Fitting an antibody to a charged and aromatic patch of bacterioferritin

How does an antibody grip a surface where acidic, basic and aromatic side chains sit side by side? It must cover the rings without stranding a charge or leaving backbone groups unpaired. That is the problem at this site, a short loop and its flanking helices on bacterioferritin, an iron-storage protein, from Hyphomicrobiales.

Target: MKGEDRIIERLNEALFLELGAVNQFWLHYRLLEDWGYFKLAKKEREESIEEMHHADRIIERTIFLEGHPNLQAVAPLRIGQNVKEVLESDLAGEYDARTSYKKSREICQELGGPHQLSRDPARSARLDRR

Starting antibody Fv: VH: EVQLQQSGPELVRPGASMKISCKASGYTFTSYRMNWVKQSHGKNLEWIGLIKPKNGGTSYNQKFKGKATLTVDKSSSTAYMELLSLTSEDSAVYYCARLSYSPDTDEATVYWGQGTTLTVSS VL: QAVVTQESALTTSPGETVTLTCRSSTGADLEEIDVNWVQEKPDHLFTGLIGGTSNRNPGVPARFSGSLIGDKAALTITGAQTEDEAIYFCALQDGNVSVFGGGTKLTVL

Every structure and outcome here is an in silico prediction from a model, with nothing measured. Numbering is sequential along each chain. Antibody residues are marked VH or VL, and unmarked residues are the target's. Each mutant is built from and compared with the reference, the best design so far.

1. What happens when VH R33E, in CDR-H1, is paired with VL N96G, in CDR-L3? Prediction: a large loss, with no reliable pose. The arginine hydrogen-bonds to the D34 backbone and lies against F38, while the asparagine touches W35. A glutamate may be repelled by nearby E33 and D34, and glycine offers no side chain, but the two effects cannot be separated.

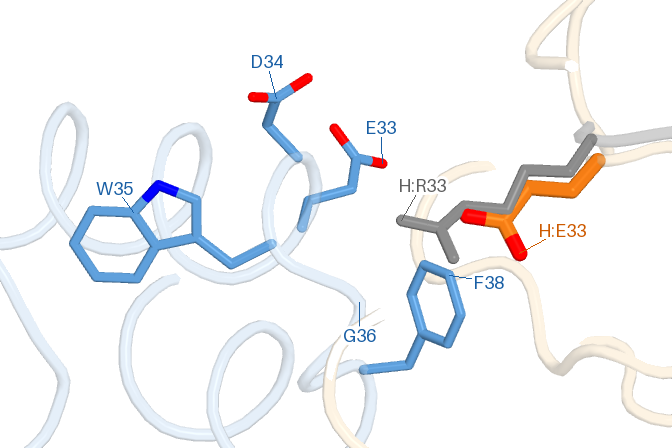
VH R33E near target E33, D34 and F38, with the old side chain gray, the new one orange and the target blue. In every panel, a dashed line is a polar contact in that particular model; some don't hold up in repeat predictions, and the text doesn't count them.

2. How does VH K52W fare in CDR-H2? Prediction: binding is essentially unchanged. The lysine's salt bridge and backbone hydrogen bond with D34 give way to tryptophan packing against E33 and F38. The new surface contact plausibly offsets the polar ones, and the reference stays.

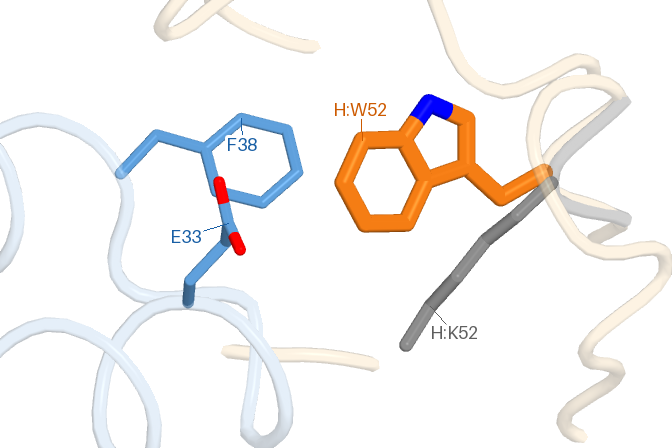
VH K52W with target E33 and F38, the old binder overlaid on the new pose.

3. What about VL G95N with VL N96F, both in CDR-L3? Prediction: this mutant is far less likely to bind, and the model cannot place it confidently. The glycine grazes W35, G36 and Y37, and the asparagine rests on W35. Added bulk may crowd this turn of the target.

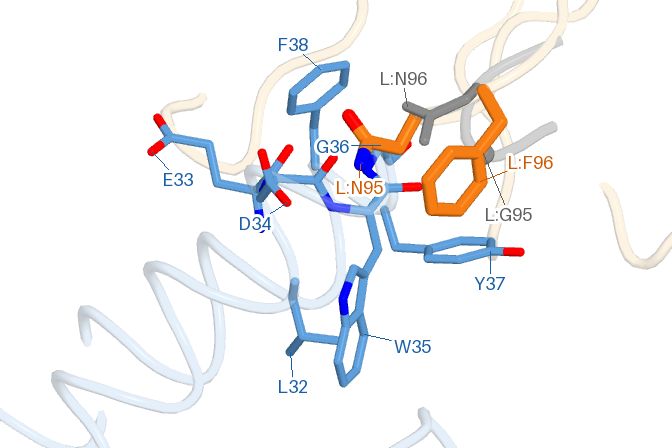
VL G95N and VL N96F overlaid on the earlier pose, near target W35, G36 and Y37.

4. What does VH Y101M do in CDR-H3? Prediction: a gain. The tyrosine contacts F38 and K42, hydrogen-bonding to the latter, whereas methionine keeps only F38. Elsewhere VL D94 gains a hydrogen bond to Y37, and VH D104 loses its salt bridge to R30. The flexible side chain may let the antibody seat better. This mutant becomes the reference.

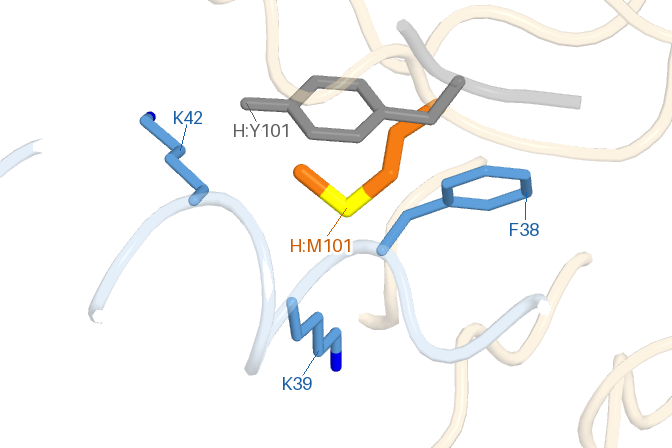
VH Y101M beside target F38, K39 and K42.

5. How do VH S100Q, in CDR-H3, and VL D34G, in CDR-L1, act together? Prediction: they sharply diminish binding. The serine lies against F38 and the aspartate brushes K39, but neither replacement holds a steady contact. The pose shifts, and VH R33 and VH P103 also leave F38, so uncovering that ring is a likely cost.

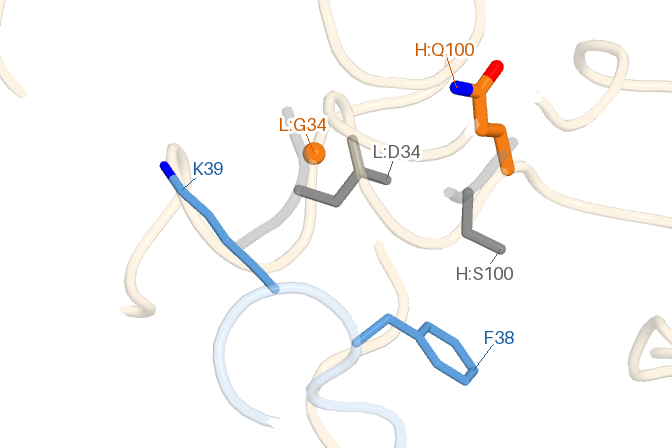
VH S100Q and VL D34G with target F38 and K39.

6. And VH S100W together with VL Q93S, in CDR-L3? Prediction: a large loss, leaving no trustworthy pose. The serine at VH 100 touches F38, while VL Q93 has no steady target contact. The glutamine might support its own loop, but the contacts do not reveal which substitution is responsible.

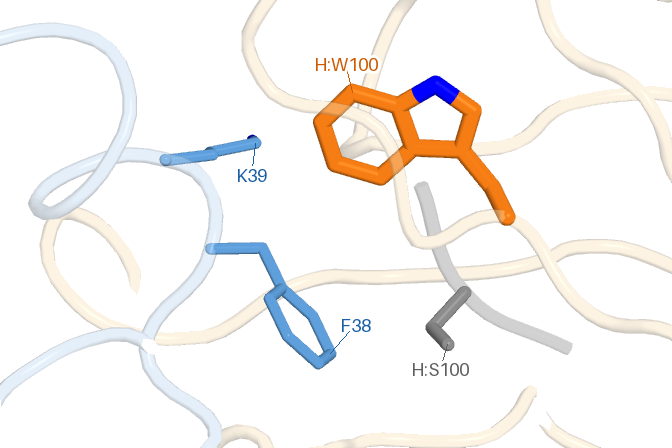
VH S100W overlaid on the earlier pose, near target F38 and K39.

7. What follows from VL E32D and VL I33D in CDR-L1? Prediction: little difference in binding. The glutamate's packing on L40 and salt bridge to K43 disappear, as does the isoleucine's backbone hydrogen bond to K39. Both aspartates only skim the target, and some F38 packing goes too. The contacts do not explain this tolerance, and the reference is kept.

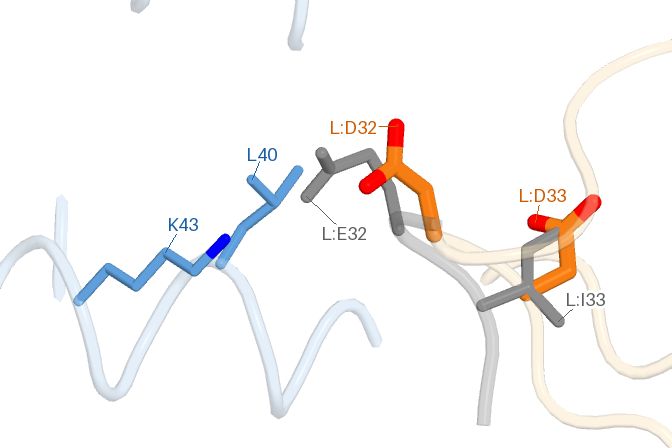
VL E32D and VL I33D near target L40 and K43.

8. What if VH D104Y, in CDR-H3, accompanies VL N96G? Prediction: binding is much less likely, and no dependable pose emerges. Tyrosine removes a negative charge close to E33, but glycine replaces an asparagine that now packs on W35 and hydrogen-bonds to the D34 and W35 backbone. Both mutants containing VL N96G fare badly, which casts suspicion on it without isolating it.

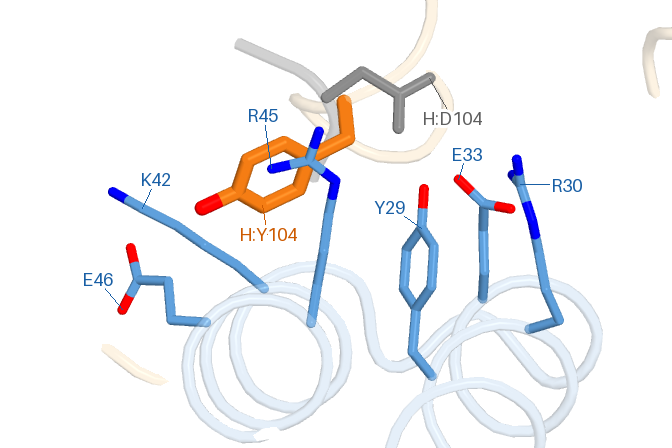
VH D104Y among target R30, E33, K42 and R45.

9. What is the effect of VL E32M alone? Prediction: neither gain nor loss. Methionine keeps the contact with L40 and gives up the salt bridge to K43, suggesting that this charge pair is dispensable. The reference stands.

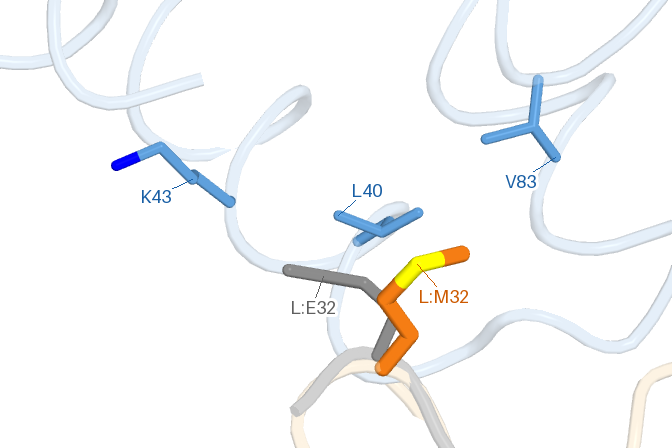
VL E32M beside target L40, K43 and V83.

10. How does the pair VL D34Q and VL G95Q perform? Prediction: it greatly diminishes binding. Both original residues make only glancing contacts. VL Q34 brushes F38, while VL Q95 packs against Y37 and hydrogen-bonds to it. However, VL D94 loses Y37, VL T53 loses its bond to K39, and VL E32 leaves L40. The new contacts seem to displace more useful ones.

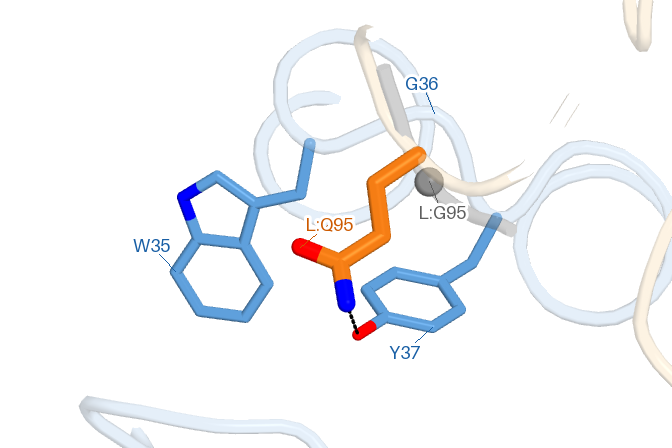
VL G95Q against target W35, G36 and Y37.

11. What comes of VL E31Y, in CDR-L1, with VL G95Y? Prediction: a steep loss, with the pose left uncertain. The glutamate just reaches K39, and the glycine sits by W35, G36 and Y37. Every mutant that enlarges VL G95 does poorly, consistent with tight space there, though each carries a second substitution.

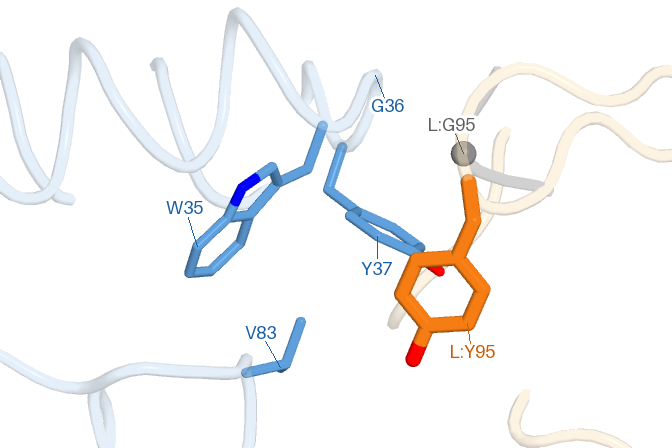
VL G95Y overlaid on the earlier pose, near target W35, G36 and Y37.

12. What happens with VH R33F plus VL D94F, in CDR-L3? Prediction: the model finds binding far less likely and settles on no firm pose. In the reference, the arginine lies against F38 and the aspartate hydrogen-bonds to Y37. Phenylalanine cannot supply that bond or a positive charge near the target's acids, and either deficit could matter.

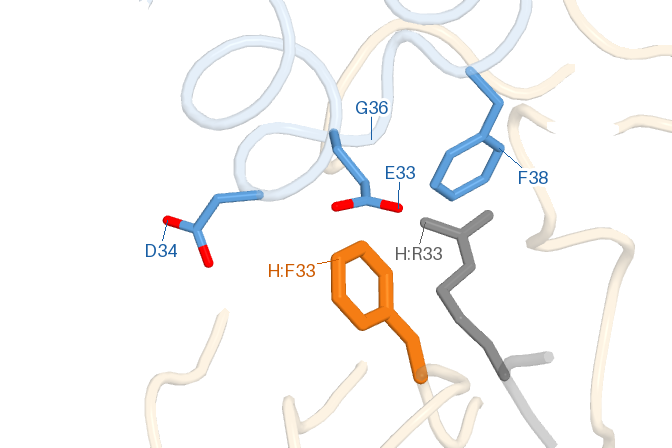
VH R33F near target E33, D34 and F38.

13. What does VH S100W do alongside VH D104E? Prediction: the pair boosts binding and becomes the reference. Tryptophan covers E33 as well as F38, where serine reaches only F38. The longer glutamate rests against R45, apparently easing the aspartate's repulsion with E33. Neither earns sole credit, but tryptophan can evidently fit here, so the loss in mutant 6 probably reflects VL Q93S or that combination.

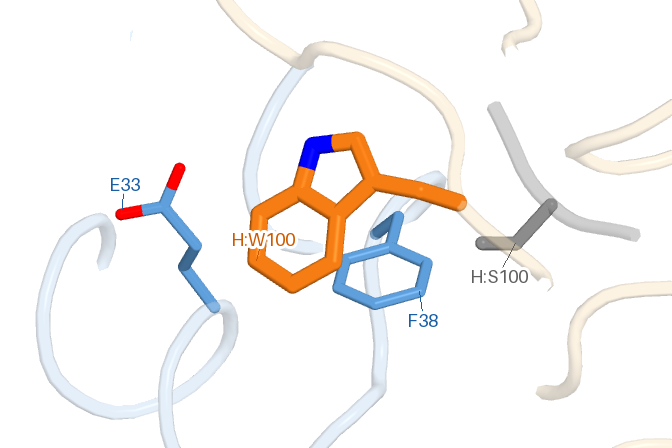
VH S100W with target E33 and F38.

14. How about VH E107I, in CDR-H3, with VL N96Q? Prediction: a gain, and both substitutions enter the reference. Neither residue at VH 107 contacts the target steadily. The asparagine at VL 96 by now only grazes D34 and W35, whereas glutamine packs on W35 and pairs with it backbone to backbone. VH R33 also moves its backbone bond from D34 to W35. A firmer hold on W35 may explain the gain, though the isoleucine could contribute indirectly.

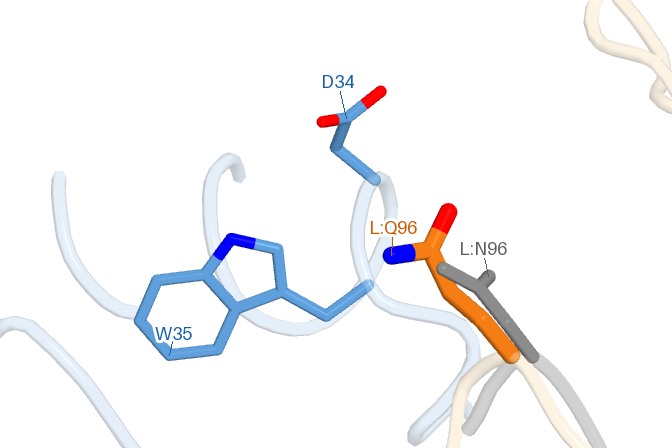
VL N96Q beside target D34 and W35.

15. What results from VH L99S, in CDR-H3, and VL L30I, in CDR-L1? Prediction: binding drops sharply, with no credible pose. VH L99 lightly touches F38, and VL L30 bonds to K39 through its backbone. A smaller or differently branched side chain might reshape either loop, but the contacts alone do not account for the loss.

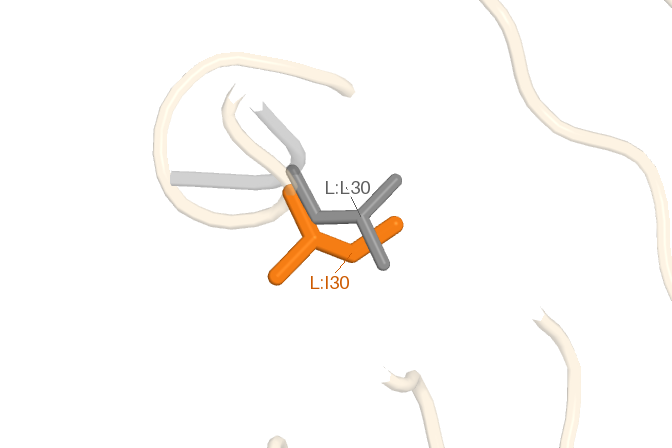
VL L30I, with no target residue close enough to be drawn.

16. What about VH W100Y combined with VL I33D? Prediction: a large loss. Tyrosine stays on F38 but trades the tryptophan's packing against E33 for a hydrogen bond, while the aspartate preserves the backbone bond to K39. Since VL I33D is tolerated in mutant 7, the smaller ring is the likelier cause, although the background differs.

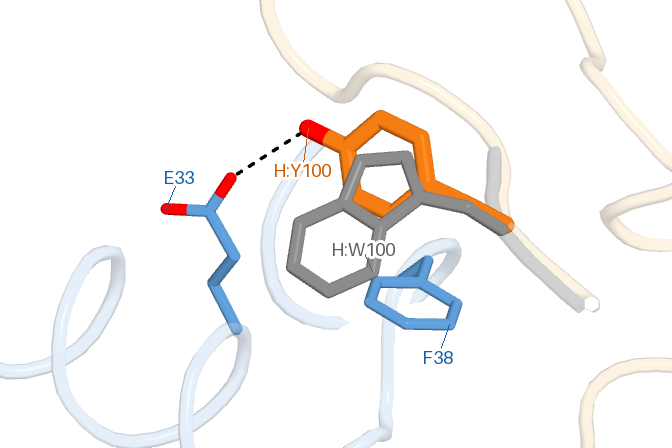
VH W100Y with target E33 and F38.

The best design overall is mutant 14, carrying VH S100W, VH Y101M, VH D104E, VH E107I and VL N96Q. It has a confidently modelled interface and is predicted to be far more likely to bind than the start.

Final Fv: VH: EVQLQQSGPELVRPGASMKISCKASGYTFTSYRMNWVKQSHGKNLEWIGLIKPKNGGTSYNQKFKGKATLTVDKSSSTAYMELLSLTSEDSAVYYCARLWMSPETDIATVYWGQGTTLTVSS VL: QAVVTQESALTTSPGETVTLTCRSSTGADLEEIDVNWVQEKPDHLFTGLIGGTSNRNPGVPARFSGSLIGDKAALTITGAQTEDEAIYFCALQDGQVSVFGGGTKLTVL

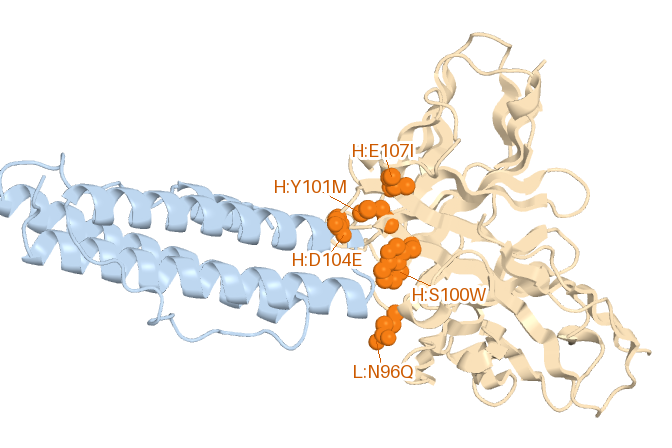
The final complex, with the target pale blue, the antibody pale orange and the side chains that differ from the start as orange spheres.

What does this target want from a binder? The predictions favor nonpolar cover for F38, from tryptophan at VH 100 and methionine at VH 101, with VH P103 lying against Y29, E33, A41 and K42. Acidic side chains at VH 104 and VH 106 meet R45 and K42. Polar partners line the stretch from D34 to K39: VH R33 and VL Q96 hold W35, VL Q93 bonds to the G36 backbone, VL D94 to Y37, and CDR-L1 and VL T53 to K39. VH 52 accepts lysine or tryptophan, and VL 32 glutamate or methionine.

The predictions argue against replacing VH R33, enlarging VL G95, putting glycine or phenylalanine at VL 96, and using glutamine or tyrosine at VH 100. They also advise caution with lightly engaged residues such as VH L99, VL L30, VL D34 and VL Q93. All these warnings come from paired substitutions, so they are tentative for any single position.